Interviewer: The target is a glutaredoxin family protein from Pseudomonadota: MTDDRLVLSIYSRPECHLCDEMVEALKKWQQRFNFKIEIIDIDKDSRLTARFAARIPLLTMADTEICEYHLDEFALLDFLENKG

The starting minibinder is: SSEWDEIRDDLREYISQLNRAYTRLLGGRDRRIDADTVRRLYEQFLRFARRGNRYVRRRGRERDRERLEFYVEYAERLYERILEEIERRRRRRR

Predicted complex (target, then binder):
Amino acid sequence: MTDDRLVLSIYSRPECHLCDEMVEALKKWQQRFNFKIEIIDIDKDSRLTARFAARIPLLTMADTEICEYHLDEFALLDFLENKG
Amino acid sequence: SSEWDEIRDDLREYISQLNRAYTRLLGGRDRRIDADTVRRLYEQFLRFARRGNRYVRRRGRERDRERLEFYVEYAERLYERILEEIERRRRRRR
Repeated sequence: MTDDRLVLSIYSRPECHLCDEMVEALKKWQQRFNFKIEIIDIDKDSRLTARFAARIPLLTMADTEICEYHLDEFALLDFLENKG
Repeated sequence: SSEWDEIRDDLREYISQLNRAYTRLLGGRDRRIDADTVRRLYEQFLRFARRGNRYVRRRGRERDRERLEFYVEYAERLYERILEEIERRRRRRR
């Protein structure tokens, strides 16, 4: 059986306080919503670094950008409730 | 009802403004966000939250009460984080 849970991705890098805070905040929502968290280290791919370095942490699902720099829980809730 | 819809829309707009302020503050694009501006915005949110609370006590569905509770708790924490960041940036300028 495949895992059909939504995957929320955080573009991130090591030693990033704001990134750590966003991850911790997002984990609290896993108590209420069934989703997976994927952490993408932008420094492992120079194309990702070039694209995202000024915008981390950036929360996405697929190609949809949800919020940057801090977890916008209002945007997250609206997104999760609309995805159903 | 249309009364709840109006209250909800206003609460959502004030939260959106707080979120935008915090995003701009953290992104370094607007160093002039001050505590008085953020406090006035939060006070407007609270005014509408009190209206919302009166509505949901009389006529609200469980979902409406839960939604209002989330907005209030989130806005309070967001406000506190914005004030903390403003103070942290002020100390660094010294």

Designer: All structures and binding effects here come from computational prediction, not laboratory measurement.

Interviewer: Following I15G+Y22L, how does the binder compare with the starting design?

Designer: It is predicted to bind better, so both changes stay. In helix 1, Gly15 largely gives up isoleucine's contact with target Phe74, while Leu22 rests against target His70 as tyrosine did. Binder Phe45 now meets target Phe74, binder Arg67 reaches target Leu77, and binder Tyr74 hydrogen-bonds to the backbone of target Leu71. The helices may settle differently with smaller side chains, but neither change can be credited alone.

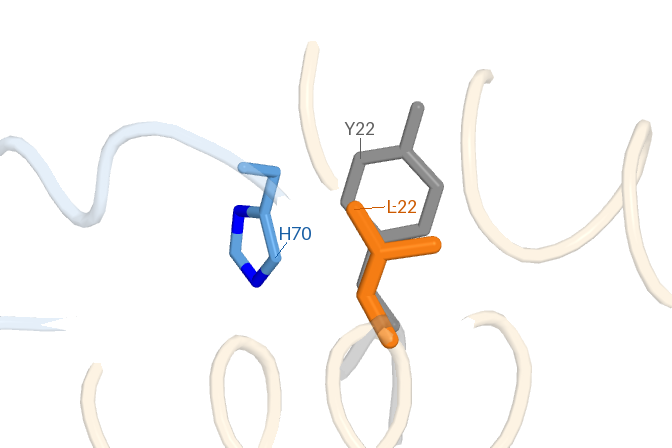
Y22L beside target His70, with the old side chain gray, the new one orange and the target blue. Throughout, dashed lines are the polar contacts of just the one model drawn; some don't hold up in repeat predictions, and the text doesn't count them.

Interviewer: Does F45L+F70L push affinity up or down?

Designer: Far down, in the prediction. Leu45, in helix 2, still touches target Phe74. Leu70, in helix 3, keeps target Trp29 but trades the target's Glu73 and Leu77 for Arg32. Leucine may cover this patch less well than a flat ring, although either change could be responsible.

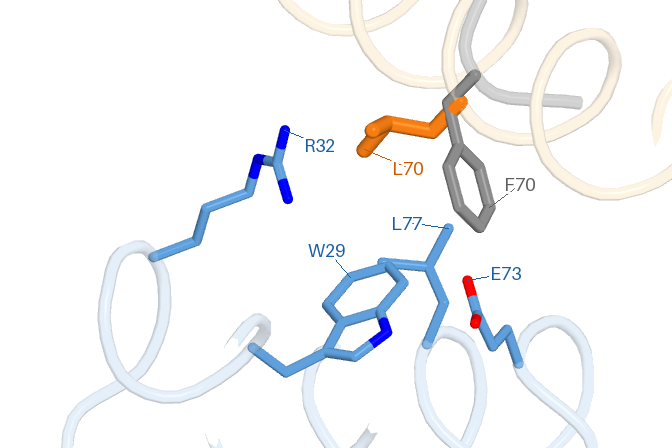
F70L with target Trp29, Arg32, Glu73 and Leu77.

Interviewer: Does N19D+R67K+L78N reduce affinity?

Designer: Yes, predicted affinity falls sharply. Asp19 replaces a hydrogen bond to target Asp72 with a probably repulsive pairing of negative charges, and loses the backbone hydrogen bond with target His70. Lys67 retains the salt bridge to target Glu81 but leaves target Leu77. Asn78, like leucine, only grazes target His70.

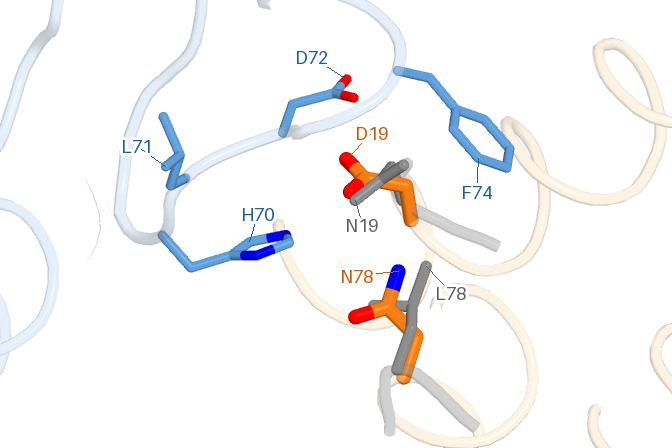
N19D and L78N with target His70, Leu71, Asp72 and Phe74.

Interviewer: How should the F70G mutant rank against the best design so far?

Designer: Below it in predicted binding. Glycine has no side chain to lie against target Trp29, Glu73 and Leu77, and binder Arg67 also slips off that leucine. Since this change comes alone, it suggests that the ring supplies useful contact.

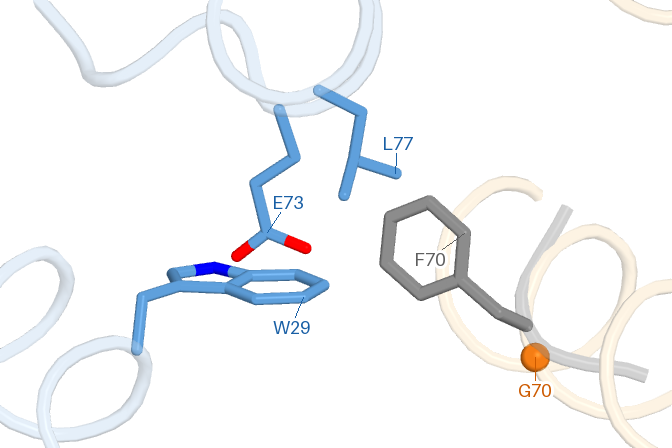
F70G with target Trp29, Glu73 and Leu77.

Interviewer: In what direction, if any, would R12Q+L26A move binding?

Designer: Steeply downward, as modelled. Neutral Gln12 touches target Asp78 but cannot keep arginine's salt bridge to it. The short Ala26 retains target His70 and loses target Tyr69. Binder Asn19 and Thr23 also lose hydrogen bonds with that histidine, so the disturbance spreads along helix 1.

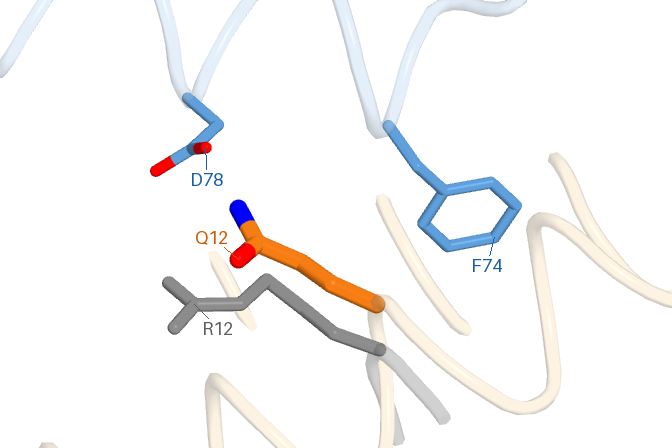
R12Q with target Phe74 and Asp78.

Interviewer: Is the L26Q+Y71R mutant worth pursuing?

Designer: No, it is predicted to bind far worse. Leu26 lay against target Tyr69 and His70, and Tyr71 against target Phe74. The mutant cannot be placed reliably, so its contacts are unknown, but polar or charged replacements plausibly suit these rings poorly.

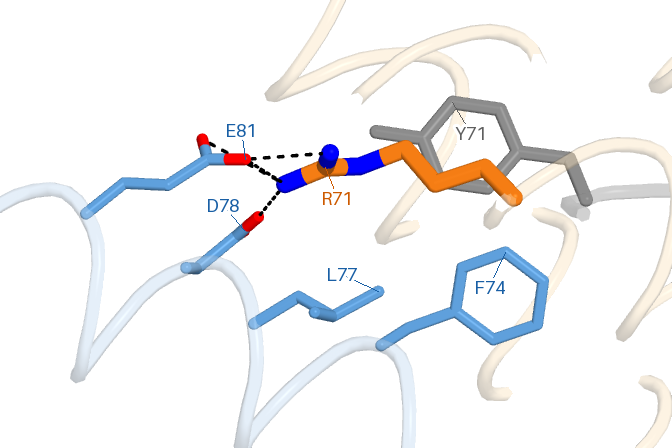
Y71R with target Phe74, Leu77, Asp78 and Glu81.

Interviewer: How does E43R+R67Q+Y74F compare with the best design so far?

Designer: Its computed binding is worse. Gln67 loses the salt bridge to target Glu81 and the contact with target Leu77. The binder's new Phe74 spreads onto target Trp29 and Leu77 but, lacking a hydroxyl, drops the hydrogen bonds to the backbone of target Leu71 and Glu73. Binder position 43 makes no lasting contact either way.

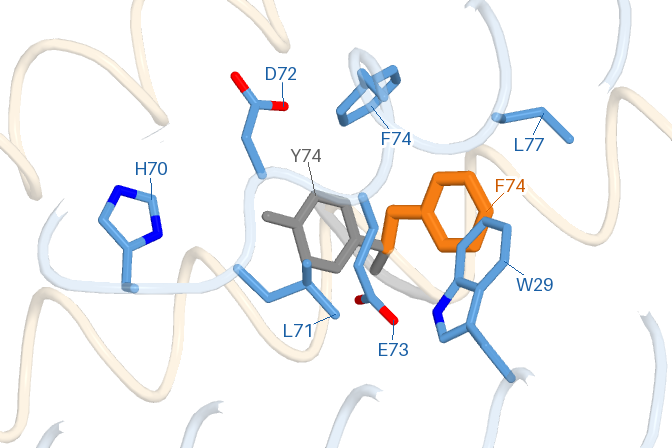
Y74F with target Trp29, Leu71, Glu73, Phe74 and Leu77.

Interviewer: What is your view of L11F+Y71L+L78F: affinity up or down?

Designer: Predicted affinity goes far down. Binder Tyr71 leaned on target Phe74, while binder Leu11 and Leu78 only brushed the target's Phe74 and His70, respectively. No dependable arrangement emerges for the mutant. Losing the tyrosine ring may matter, but so may the added bulk.

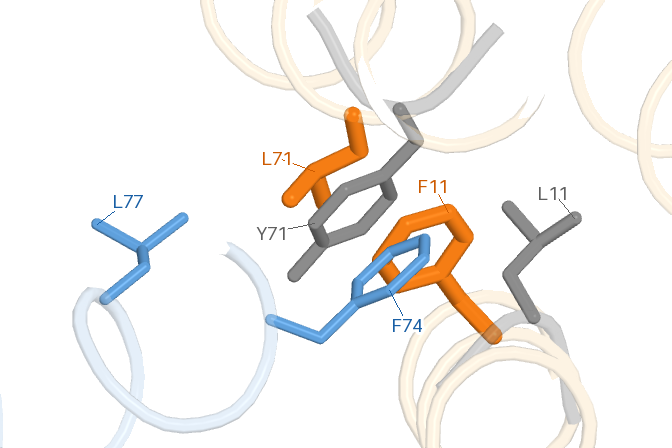
Y71L and L11F, laid onto the earlier design's pose, with target Phe74 and Leu77.

Interviewer: Does R12N+G27W weaken binding?

Designer: Yes, greatly, according to the prediction. Asn12 offers target Asp78 a hydrogen bond in place of a salt bridge. Trp27 reaches target Leu18 and Tyr69, where glycine hardly made contact, but binder Leu26 loses that tyrosine and binder Asn19 loses its hydrogen bond to target Asp72. The large ring may displace its neighbours.

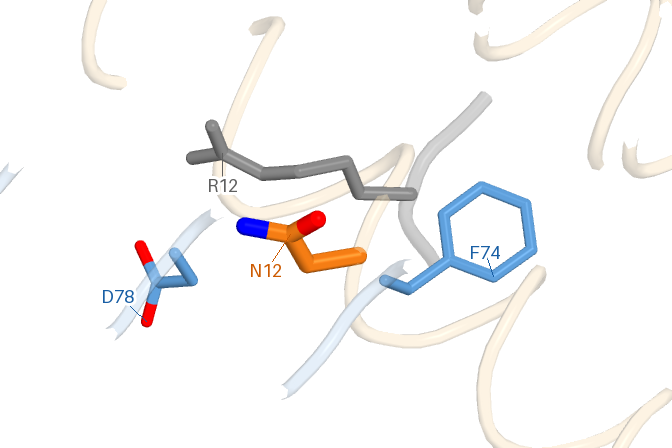
R12N with target Phe74 and Asp78.

Interviewer: Where does N19S+G27S+E80R rank against the best design so far?

Designer: Above it in predicted binding, and all three changes carry forward. Ser19 keeps the backbone hydrogen bond with target His70 and the hydrogen bond to target Asp72, with less bulk. Ser27 settles against target Tyr69, which glycine only skimmed. Position 80 stays off the target, although binder Arg81 gains a salt bridge to target Glu21. The individual contributions are unresolved.

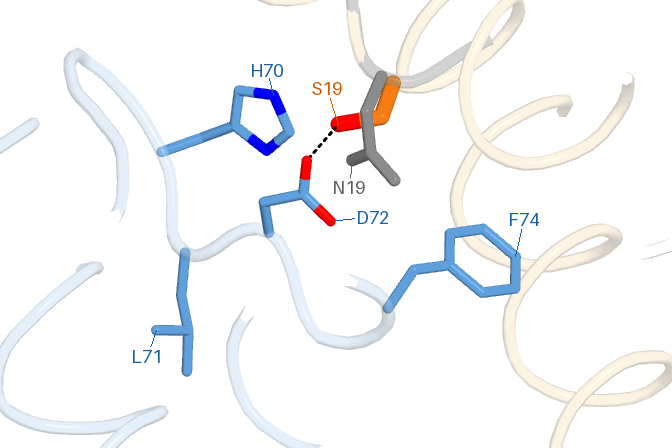
N19S with target His70, Leu71, Asp72 and Phe74.

Interviewer: Which way, if any, would S16R+F70H move binding?

Designer: Predicted binding stays about level, and neither change is kept. Arg16, like serine, makes only glancing contact. The binder's His70 holds on to target Trp29, loses target Leu77 and hydrogen-bonds to target Glu73. A polar ring may therefore be a workable substitute here.

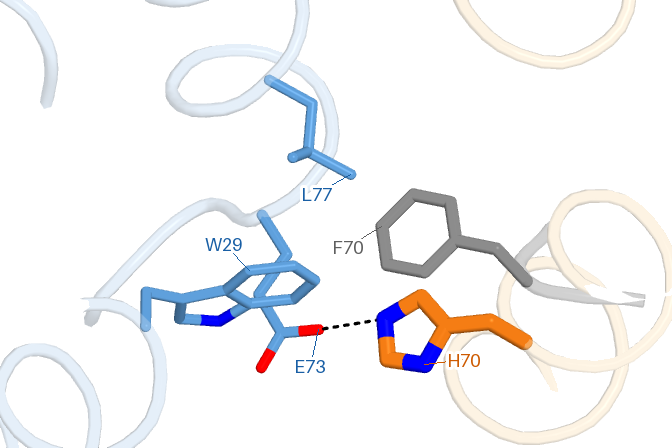
F70H with target Trp29, Glu73 and Leu77.

Interviewer: Is S16R+R61S worth pursuing?

Designer: Not for binding, which is predicted to be about the same. Arg16 skims target Phe74, as serine did, and also target Asp78 without forming a salt bridge. Binder position 61 sits in a loop and has no stable target contact with either side chain.

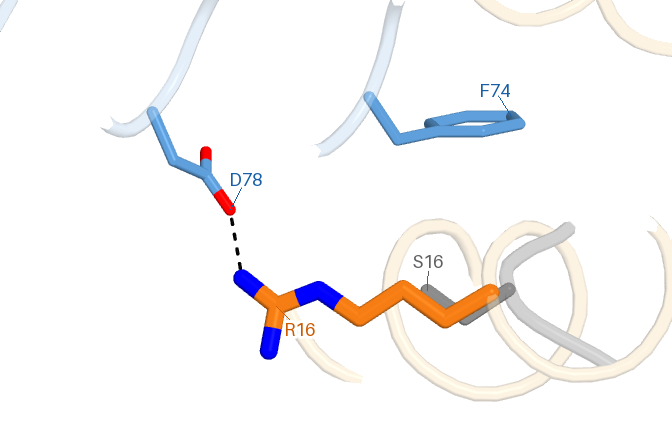
S16R with target Phe74 and Asp78.

Interviewer: Following L78F alone, how does the binder compare with the best design so far?

Designer: It is expected to bind better, and the change is kept. Leucine scarcely reached target His70 and Phe74, whereas Phe78 presses against both, apparently filling a gap. Binder Phe70 also gains target Phe74, and binder Ser19 adds a hydrogen bond to target His70. The gain comes despite binder Tyr74 losing its bonds to the target backbone and binder Arg77 its salt bridge to target Glu73. The earlier loss with L11F+Y71L+L78F was thus a poor guide to this change.

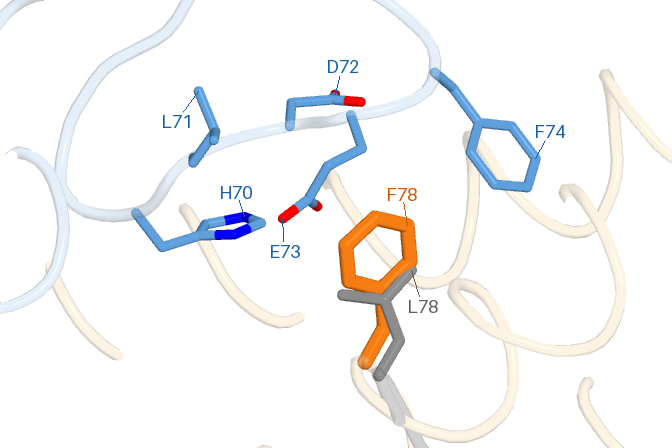
L78F with the target stretch from His70 to Phe74.

Interviewer: Would L22Q+F78L push affinity up or down?

Designer: Down by a large predicted margin. Leu78 again hardly reaches target His70 and Phe74, undoing the ring's contacts. Gln22 still meets target His70, and its polar amide may be a poorer partner than leucine, though this pair does not isolate that effect.

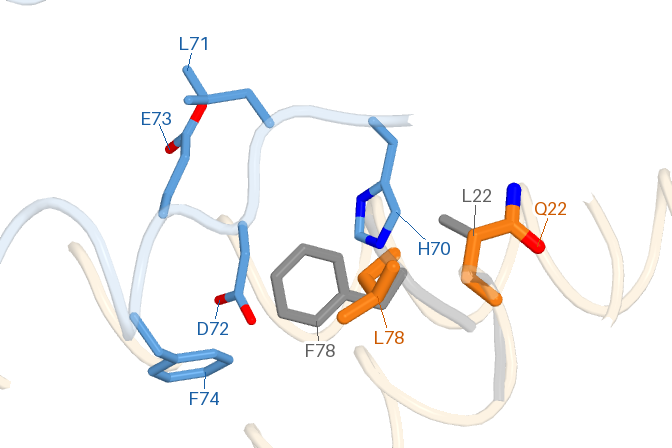
F78L and L22Q with target His70 through Phe74.

Interviewer: Does L22A+Y71M reduce affinity?

Designer: Yes, the computed drop is large. The changes shorten the side chain that met target His70 and remove a ring that met target Phe74. The mutant's position on the target is uncertain, so poorer coverage of those residues is only an inference.

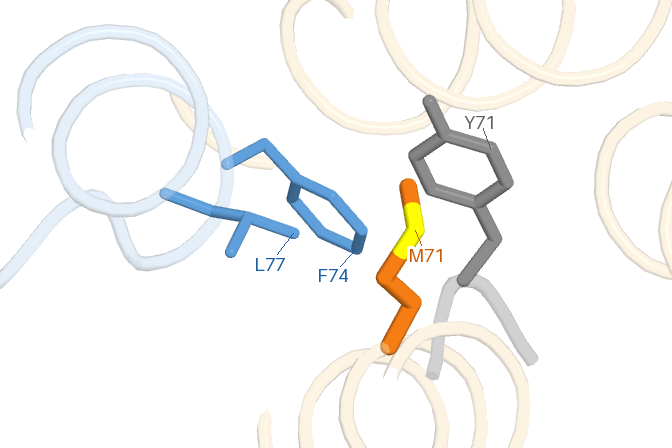
Y71M with target Phe74 and Leu77.

Interviewer: How should L26Y+R67I+R81K rank against the best design so far?

Designer: Lower in modelled binding. Tyr26 preserves leucine's contacts with target Leu18, Tyr69 and His70, and Lys81 preserves the salt bridge to target Glu21. Ile67, however, loses both target Leu77 and the salt bridge to target Glu81. That is the most visible loss, though not a proven cause.

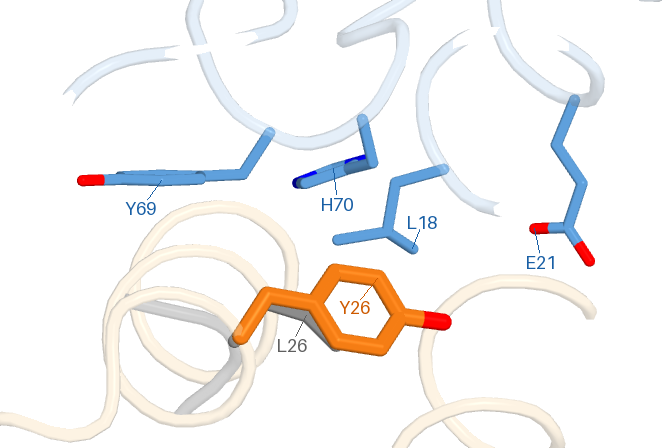
L26Y with target Leu18, Glu21, Tyr69 and His70.

Interviewer: In what direction would S19N+L22Y+R24E move binding?

Designer: Sharply downward, by prediction. Ser19 hydrogen-bonded to target His70 and Asp72, Leu22 lay against that histidine, and Arg24 had no persistent target partner. The mutant gives no trustworthy complex. Asn19 and Tyr22 are both starting residues, which may no longer fit the altered interface.

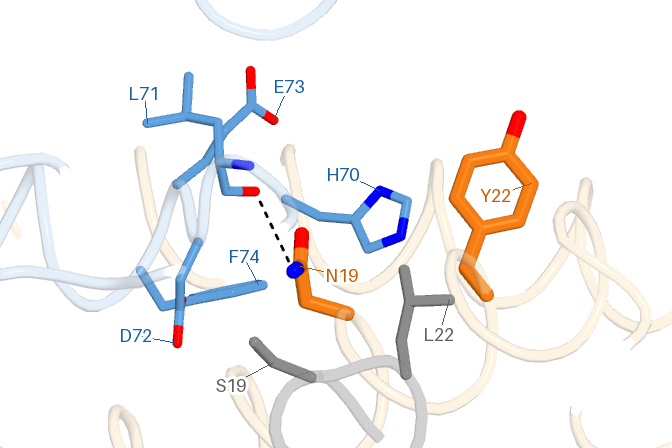
S19N and L22Y with target His70 through Phe74.

Interviewer: Is the R12Y+L22V+A75S mutant worth taking further?

Designer: No, its predicted binding is much worse. Tyr12 lies against target Phe74 and Asp78, which Arg12 by now only brushes. But the shorter Val22 loses target His70, and Ser75 loses alanine's faint touch on target Phe74. Valine and serine also favor helices less than the residues they replace, which may contribute.

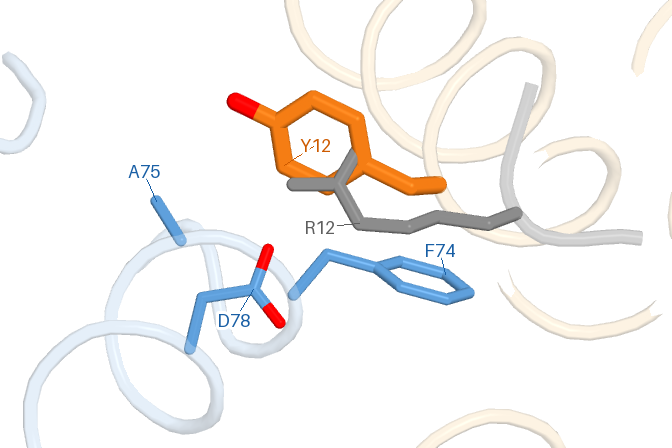
R12Y with target Phe74, Ala75 and Asp78.

Interviewer: With S19N alone, how does binding compare with the best design so far?

Designer: It is predicted to be far worse. Serine hydrogen-bonded to target His70 and Asp72, and with asparagine the binder has no reliable placement, so contacts cannot explain the drop. Asparagine bonded to both in earlier designs, which suggests that later changes, perhaps L78F, leave it too little room.

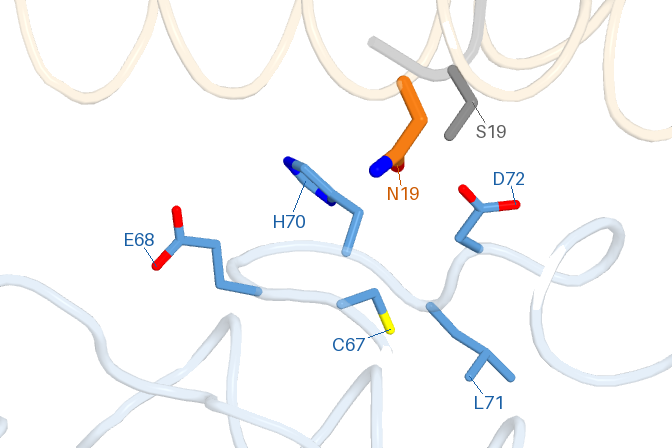
S19N with target Cys67, Glu68, His70, Leu71 and Asp72.

Interviewer: Which design is best overall?

Designer: The one carrying I15G+N19S+Y22L+G27S+L78F+E80R, which has a confidently modelled interface and is predicted to bind far better than the start: SSEWDEIRDDLREYGSQLSRALTRLLSGRDRRIDADTVRRLYEQFLRFARRGNRYVRRRGRERDRERLEFYVEYAERFYRRILEEIERRRRRRR

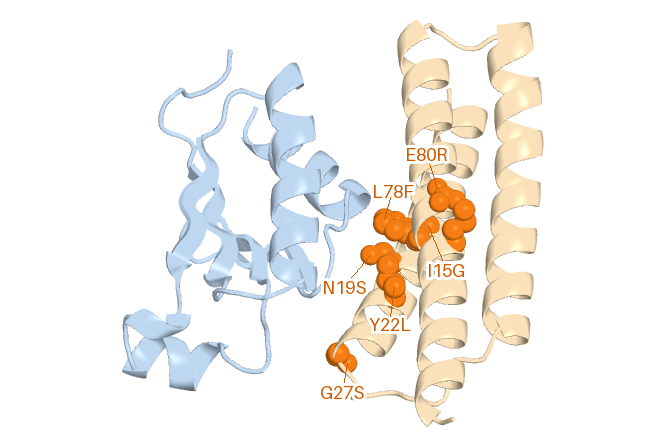
The final complex, with the target pale blue, the binder pale orange and side chains that differ from the start as orange spheres.

Interviewer: What does this target want from a binder?

Designer: The predictions favor two helices fitted closely around target Tyr69, His70 and Phe74. On binder helix 1, that means a small hydrogen-bonding Ser19 for target His70 and Asp72, with hydrophobic Leu22 and Leu26 against that histidine. Binder Thr23 hydrogen-bonds to it too, while binder Ser27 and Arg29 engage target Tyr69.

On helix 3, they favor rings: Phe78 against target His70 and Phe74, Tyr71 and Tyr74 against target Phe74, and phenylalanine or perhaps histidine at position 70 against target Trp29. Long, positive Arg67 suits target Leu77 and Glu81, and Arg81 pairs with target Glu21.

The evidence is clearest at binder positions 19, 70 and 78, where single changes argue against asparagine, glycine and leucine, respectively. Combined changes more tentatively warn against a negative charge beside target Asp72, small or polar residues at binder positions 22 and 26, bulk at 27, and replacing Arg12, Arg67 or Tyr71.